# Side-chain changes in a minibinder against TnpV

The target was the TnpV protein of Bacillota, or possibly one domain of it: MREISYSQNGEYQIPDISLEETRGTIGKYGMMRKEYLRNHKVARFNILTLQNRLDSHLMEIDSQARQRVDNLMNELLEKDPAPDKMADGMAWTRHMNQIKAQAEELVIQEIIYS

The starting binder was a helical miniprotein of 72 residues: SRHVDEMKAIAKNPDLTEEEKIDRADEKLAEIQKAIREAEASGDTGKARENRRLLKKGLGYLFAVLLGLNPQ

Structure prediction before any mutation:
């Protein structure tokens, strides 16, 4: 387990001794990038690991992917606006989920699988 | 073998940057990985085993060269 599980008012706390092993800053896009490199870019994966730069690479990719998803969502919403949230919250949520899925599909190909 | 010779040529090429060497190495490793999948799909265990041996050799050579090129 990489996280300390506490039942207090938080999901977890990070002890000072294990910060590098239990970093929760690499999100789903970074983890997808890690798996892609491990399976399809073996030389790249191993060199990044040997240089102690794998985690920083994954954090950077995750940040870039998140920013690109947000930017693409804004562009897609300009072309296909969401319905009024106050009038129909369910339709709004469904539309926003569809827009995010479209943006993520593009970002995965552009950034994660590159 | 030819695969190992190609990896040595990539590693020794003075016209390639480190990034280009890594990209070229991954292209060659992907060719070997494809050959492994094809051999396994056809049931040719001898060819799959040989290709796995070549993969390990290529990775070992690449790491030896790049460790000398990338001090921490």
């Amino acid at each position: 387990m990489r996280e300390i599980s506490y039942s207090q008012n938080g999901e977890y706390q990070i002890p000072d001794i294990s910060l590098e092993e239990t970093r929760g800053t690499i999100g789903k896009y970074g983890m997808m990038r890690k798996e892609y490199l491990r399976n399809h870019k073996v030389a790249r994966f191993n060199i990044l690991t040997l240089q102690n730069r794998l985690d920083s690479h994954l954090m950077e990719i995750d940040s870039q992917a998140r920013q690109r998803v947000d930017n693409l969502m804004n562009e897609l919403l300009e072309k296909d606006p969401a319905p009024d949230k106050m009038a129909d919250g369910m339709a709004w949520t469904r539309h926003m989920n569809q827009i995010k899925a479209q943006a993520e599909e593009l970002v995965i190909q552009e950034i994660i699988y590159s | 073998s030819r695969h190992v010779d190609e990896m040595k040529a990539i590693a020794k090429n003075p016209d390639l940057t480190e990034e280009e060497k890594i990209d070229r190495a991954d292209e060659k490793l992907a060719e070997i990985q494809k050959a492994i999948r094809e051999a396994e799909a056809s049931g040719d265990t001898g060819k799959a085993r040989e290709n796995r041996r070549l993969l390990k050799k290529g990775l070992g050579y690449l790491f030896a060269v790049l460790l000398g090129l990338n001090p921490q």

The site was a short, mostly helical stretch of the target. It offered nonpolar surface at V42, A43, I47 and L50, along with polar groups at N39, N46, Q51, the positively charged R44 and the loop residue K41.

The binder met it with two helices. On helix 2, E18 hydrogen-bonded to target Q51, while E19 and D23 formed salt bridges with target R44. Binder I22 lay against target A43, R44 and I47, and binder L29 against A43. Binder D26 rested on target K41 and A43 and hydrogen-bonded to the backbone of V42, A43 and R44. From helix 3, L59 touched target V42, F63 covered target N46, I47 and L50, L66 met target I47, and L67 met target L50.

All structures and binding effects described here came from computation, not measurement. Each mutant was compared with the working design, the best sequence up to that point.

## L67M

The L67M mutant was predicted to bind on par with the starting design. On binder helix 3, leucine had leaned on target L50, whereas the longer, more flexible methionine reached target Q51 instead. One contact apparently substituted for the other, and leucine was kept.

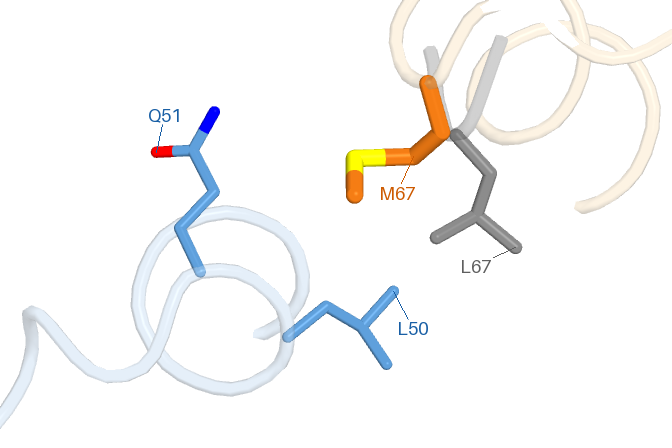
The L67M change beside target L50 and Q51, with the old side chain in gray, the new one in orange and target residues in blue. The close-ups each come from a single predicted structure, whose polar contacts are dashed; a bond that most other predictions lack is treated as absent in the text.

## D23Y

With D23Y, modelled binding was about the same. The aspartate on helix 2 had formed a salt bridge with target R44, which the neutral tyrosine only grazed. That bridge seemed dispensable, perhaps because binder E19 also paired with the arginine. The change was not retained.

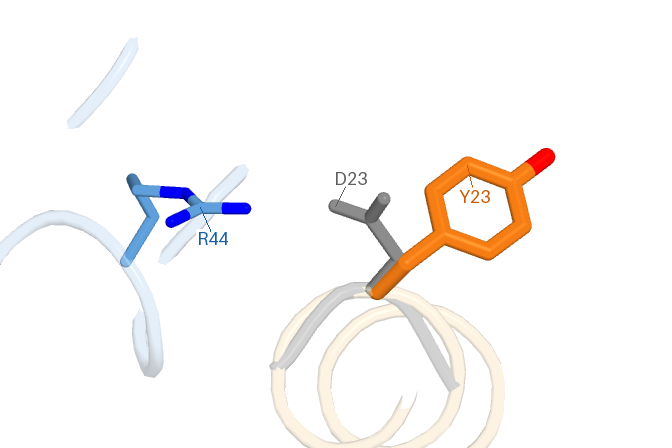
The D23Y change beside target R44.

## E19G

Put simply, E19G was expected to leave the binder holding on just as before. Glycine gave up this helix 2 position's salt bridge to target R44 and scarcely reached the residue. Elsewhere, binder F63 gained contact with target A43, and binder L67 with target I47, which may have offset the loss. Glutamate stayed.

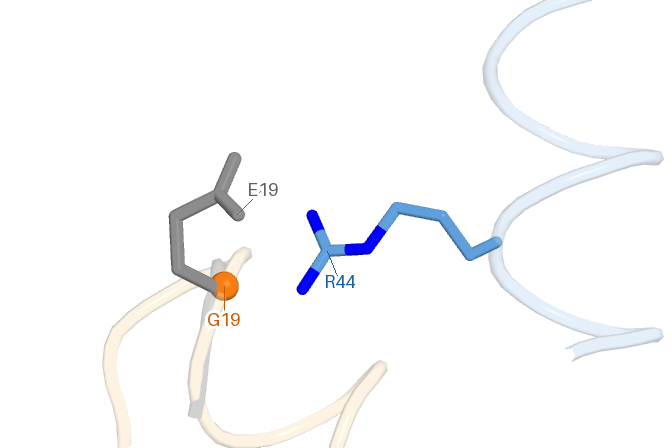
The E19G change beside target R44.

## L29I

Set against the working design, L29I was predicted to bind better. Leucine on helix 2 had touched only target A43, but isoleucine lay against both V42 and A43, and binder F63 also gained contact with A43. Isoleucine branches closer to the backbone, a shape that probably suited this patch of small nonpolar side chains. L29I entered the working design.

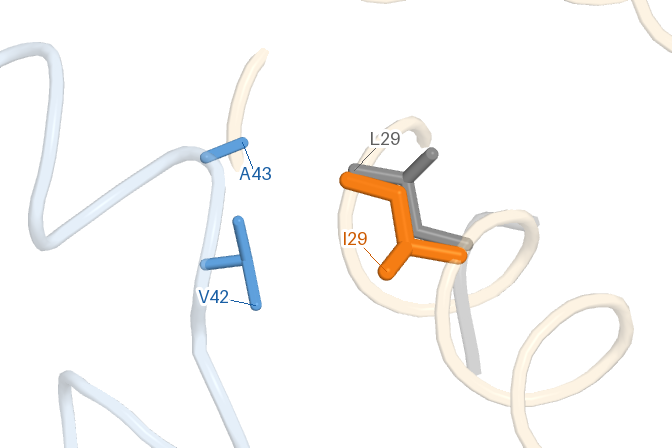
The L29I change beside target V42 and A43.

## E19K

The computed verdict on E19K was that binding worsened. The salt bridge to target R44 disappeared, and lysine found no lasting contact with the target. Placing a positive charge near the arginine plausibly turned attraction into repulsion. The change was dropped.

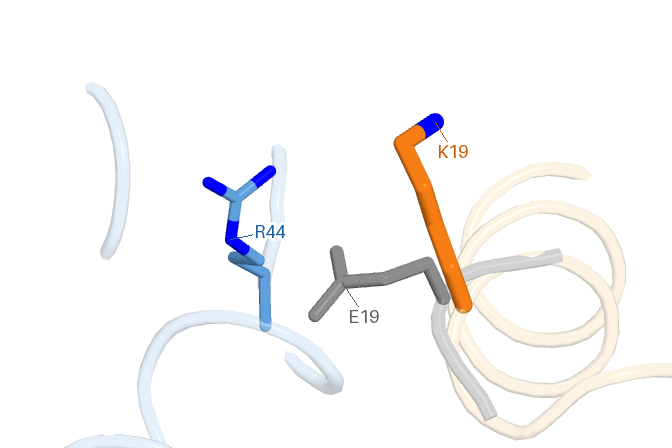
The E19K change beside target R44.

## A25Q

The A25Q mutant was expected to match the working design in binding. Alanine and glutamine alike only brushed target A43 from helix 2. Binder L66 gained contact with target L50, while binder E18 lost its hydrogen bond to target Q51, and binder I29 and F63 lost contact with target A43. These shifts had no evident net effect, and alanine was kept.

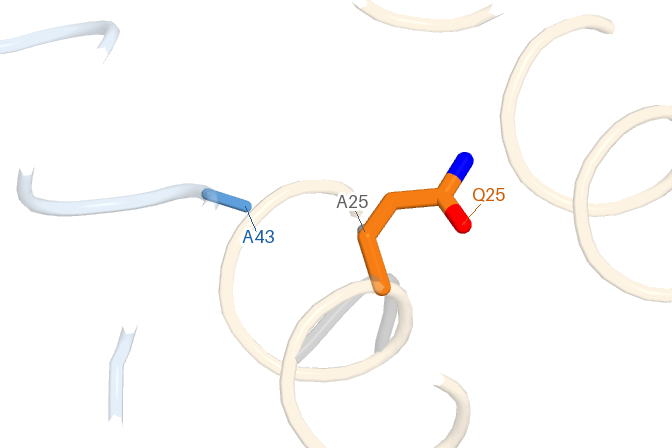
The A25Q change beside target A43.

## I29Q

With I29Q, the binder was predicted to hold the target less well. Glutamine still met target V42 but lost isoleucine's contact with A43. Since A25Q had shed that same contact without penalty, the likelier cause was a polar amide set against nonpolar surface, where it would give up water for little return. Isoleucine remained.

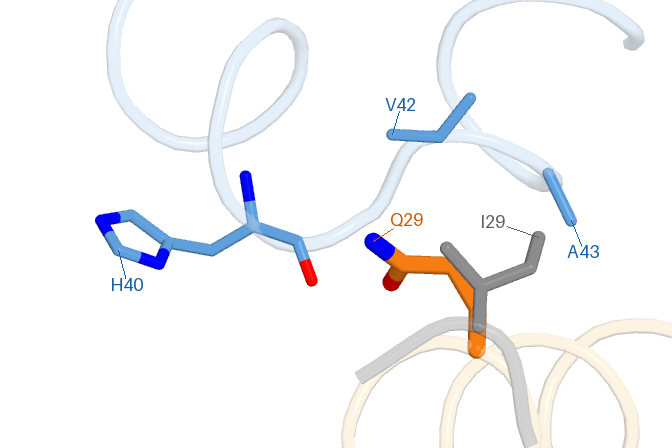
The I29Q change beside target H40, V42 and A43.

## E19Q

In short, E19Q loosened the binder's predicted grip. Glutamine has nearly the shape of glutamate but no charge, and it made only glancing contact with target R44. Binder D23 lost its salt bridge to R44 as well. Losing both bridges may explain why this change was costly when E19G, tested before L29I was adopted, was not. The mutant was set aside.

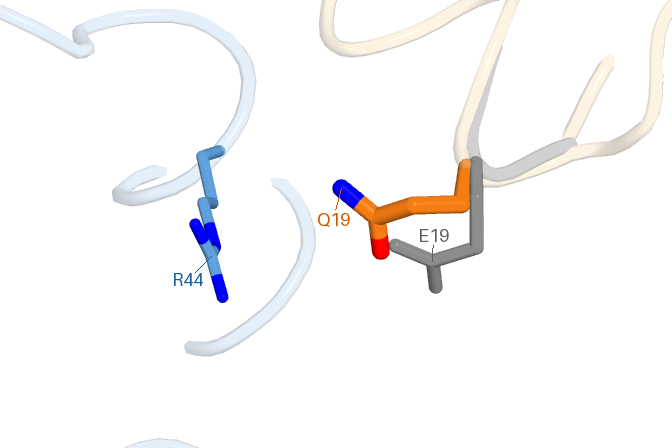
The E19Q change beside target R44.

## F63L

Compared with the working design, F63L was judged better in modelled binding. The phenylalanine on helix 3 had spread across target A43, N46, I47 and L50, whereas leucine touched only N46 and I47. The contacts alone did not explain the gain, although a smaller aliphatic side chain may have let the helices settle together more comfortably than a rigid ring did. The working design became L29I/F63L.

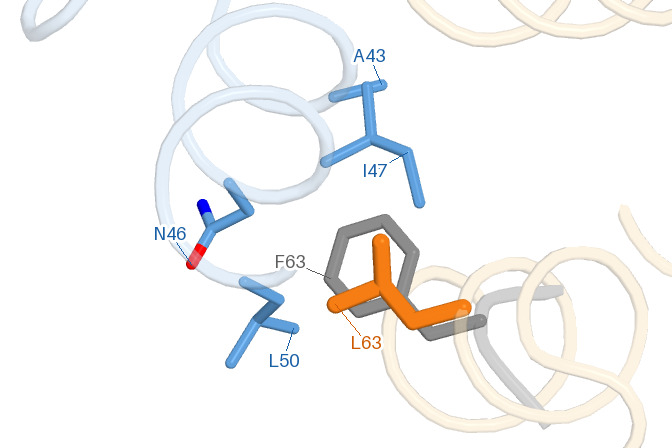
The F63L change beside target A43, N46, I47 and L50.

## D26F

For D26F, the verdict was a large loss of predicted binding. Aspartate on helix 2 had nestled against target K41 and A43 and hydrogen-bonded to the backbone of V42, A43 and R44. A small carboxylate is well suited to the amide groups left exposed where a loop enters a helix. Phenylalanine is much bulkier and cannot make those bonds, which probably accounted for the loss. The mutant could not be placed reliably on the target, so its contacts were unknown, and aspartate was kept.

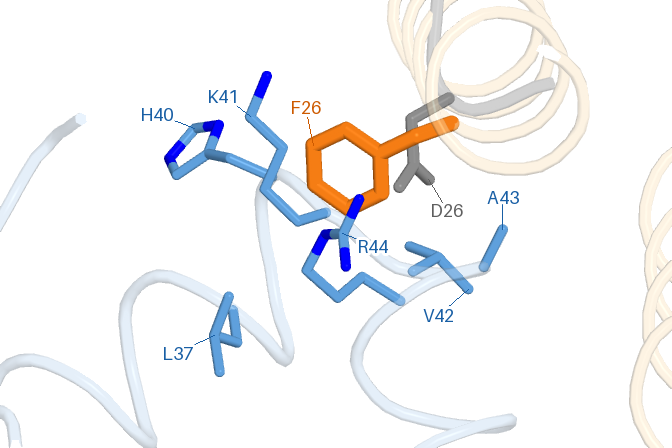
The D26F mutant laid onto the working design's pose, with target L37, H40, K41, V42, A43 and R44.

## E19N

The E19N mutant was predicted to bind as well as the working design. Asparagine replaced the salt bridge to target R44 with a hydrogen bond. Unlike glutamine, it did so without disrupting the bridge from binder D23, suggesting that a neutral residue could serve while the arginine stayed engaged. The change was not carried forward.

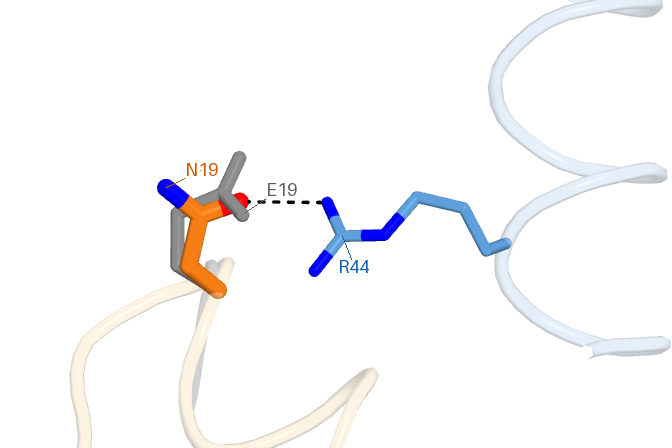
The E19N change beside target R44.

## L67M in the L29I/F63L background

In this setting, L67M again gave about the same computed binding. Leucine now lay against target I47 and L50, and methionine preserved both contacts. Either nonpolar side chain seemed adequate for this surface, and leucine stayed.

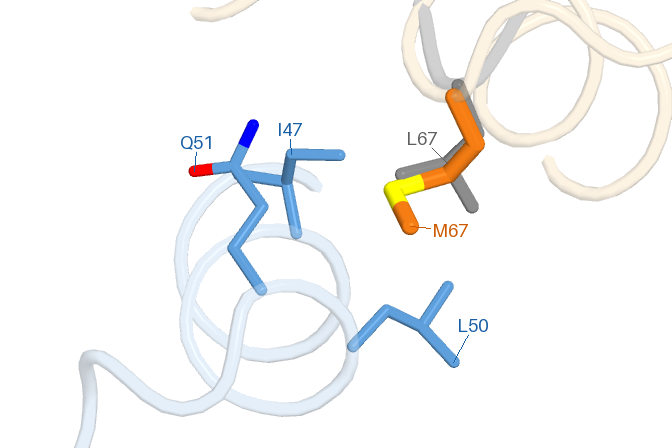
The L67M change beside target I47, L50 and Q51.

## A25V

Simply put, A25V left the expected strength of binding where it was. Valine, like alanine, only skimmed target A43, and binder I29 lost its contact with that residue. Together with A25Q, this suggested that extra bulk at position 25 added little to the interface. Alanine remained.

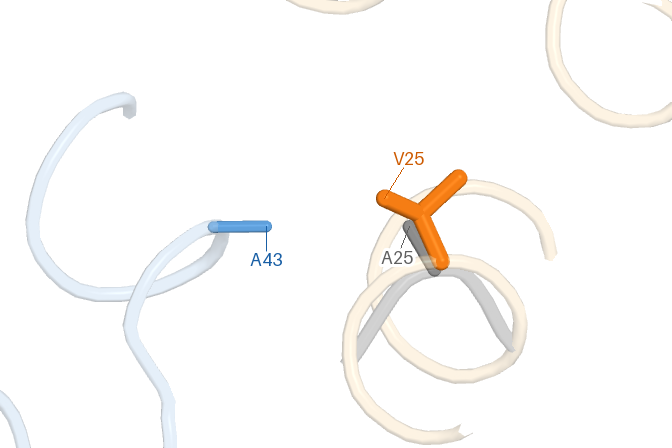
The A25V change beside target A43.

## V4L

Weighed against the working design, V4L was judged equivalent in predicted binding. This position lay on binder helix 1, where neither valine nor leucine made persistent contact with the target. A conservative change away from the site had little apparent means of affecting recognition, and it was not kept.

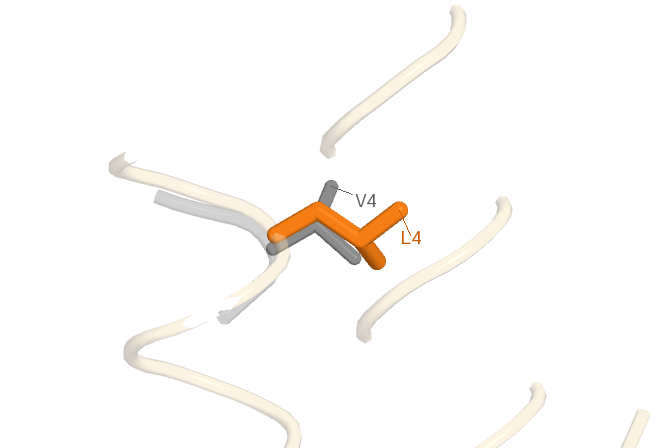
The V4L change, with no target residue close enough to be drawn.

## D26I

The computed verdict on D26I was that binding worsened greatly. As with phenylalanine, no trustworthy bound arrangement emerged. Isoleucine is smaller than phenylalanine but equally unable to replace aspartate's hydrogen bonds to the backbone of target V42, A43 and R44. The shared outcome pointed to those bonds, though poor steric fit could have contributed in both mutants. Aspartate was retained.

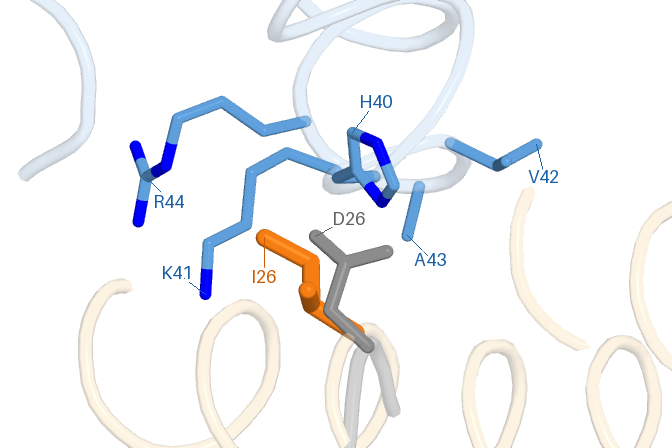
The D26I mutant laid onto the working design's pose, with target H40, K41, V42, A43 and R44.

## E18Y

The E18Y mutant was expected to bind on par with the working design. Tyrosine on helix 2 preserved the hydrogen bond that glutamate had made to target Q51, so a negative charge seemed unnecessary there. Binder L67 gained contact with target Q51, while binder I29 lost contact with target A43. Glutamate was kept.

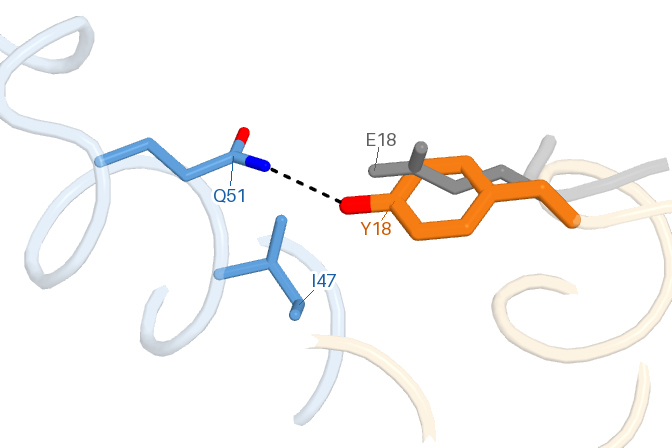
The E18Y change beside target I47 and Q51.

## E19D

With E19D, predicted binding was about the same. Aspartate is shorter than glutamate by a methylene group, yet it still formed the salt bridge to target R44. The long, flexible arginine could presumably accommodate either reach. The working design stood unchanged.

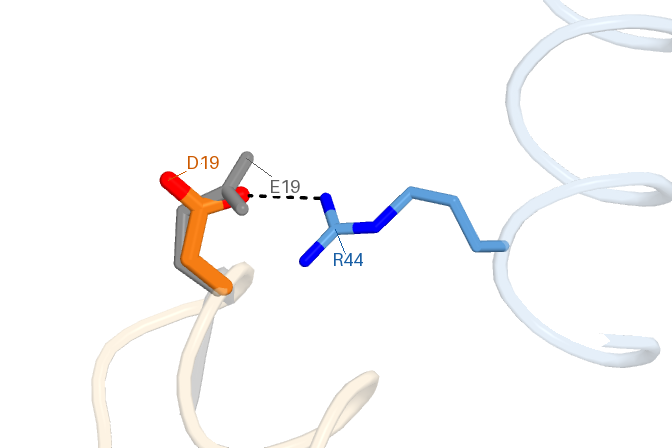
The E19D change beside target R44.

## The resulting design

The best design of the series was L29I/F63L: SRHVDEMKAIAKNPDLTEEEKIDRADEKIAEIQKAIREAEASGDTGKARENRRLLKKGLGYLLAVLLGLNPQ

It was predicted to bind far better than the starting design, and its interface was modelled with confidence. The starting hydrogen bonds and salt bridges were all present. In addition, binder Q33 hydrogen-bonded to the backbone of target N39, and binder L59 now rested on target A43 instead of V42.

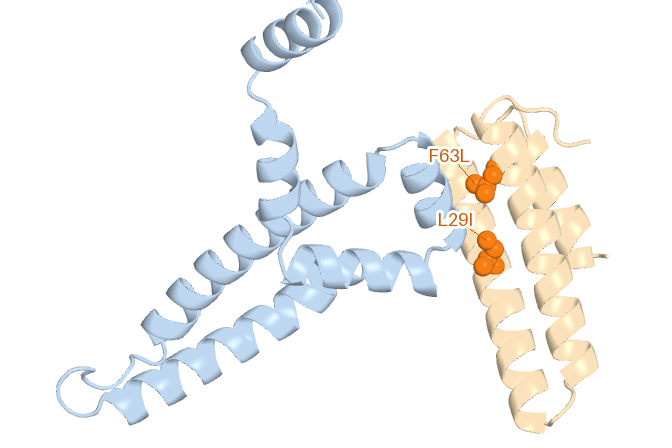
The whole final complex, with the target in pale blue, the binder in pale orange and the side chains changed by L29I/F63L as orange spheres.

## What TnpV asks of a binder

Above all, the predictions favored aspartate at binder position 26, facing the backbone of target V42, A43 and R44. Both hydrophobic replacements were very costly, and no polar alternative was tried.

On the nonpolar surface, they favored fit over size: isoleucine at position 29 against target V42 and A43, and leucine at position 63 against target N46 and I47. Position 67 accepted leucine or methionine. Binder I22, L59 and L66 completed this face, but they were never varied.

Near target R44, the predictions favored keeping at least one acidic partner at binder position 19 or 23. Position 19 tolerated aspartate, asparagine and, in the starting background, glycine. The changes tried at positions 4, 18 and 25 made little difference. The choices to avoid, by these predictions, were a hydrophobic residue at 26, glutamine at 29, and lysine or glutamine at 19.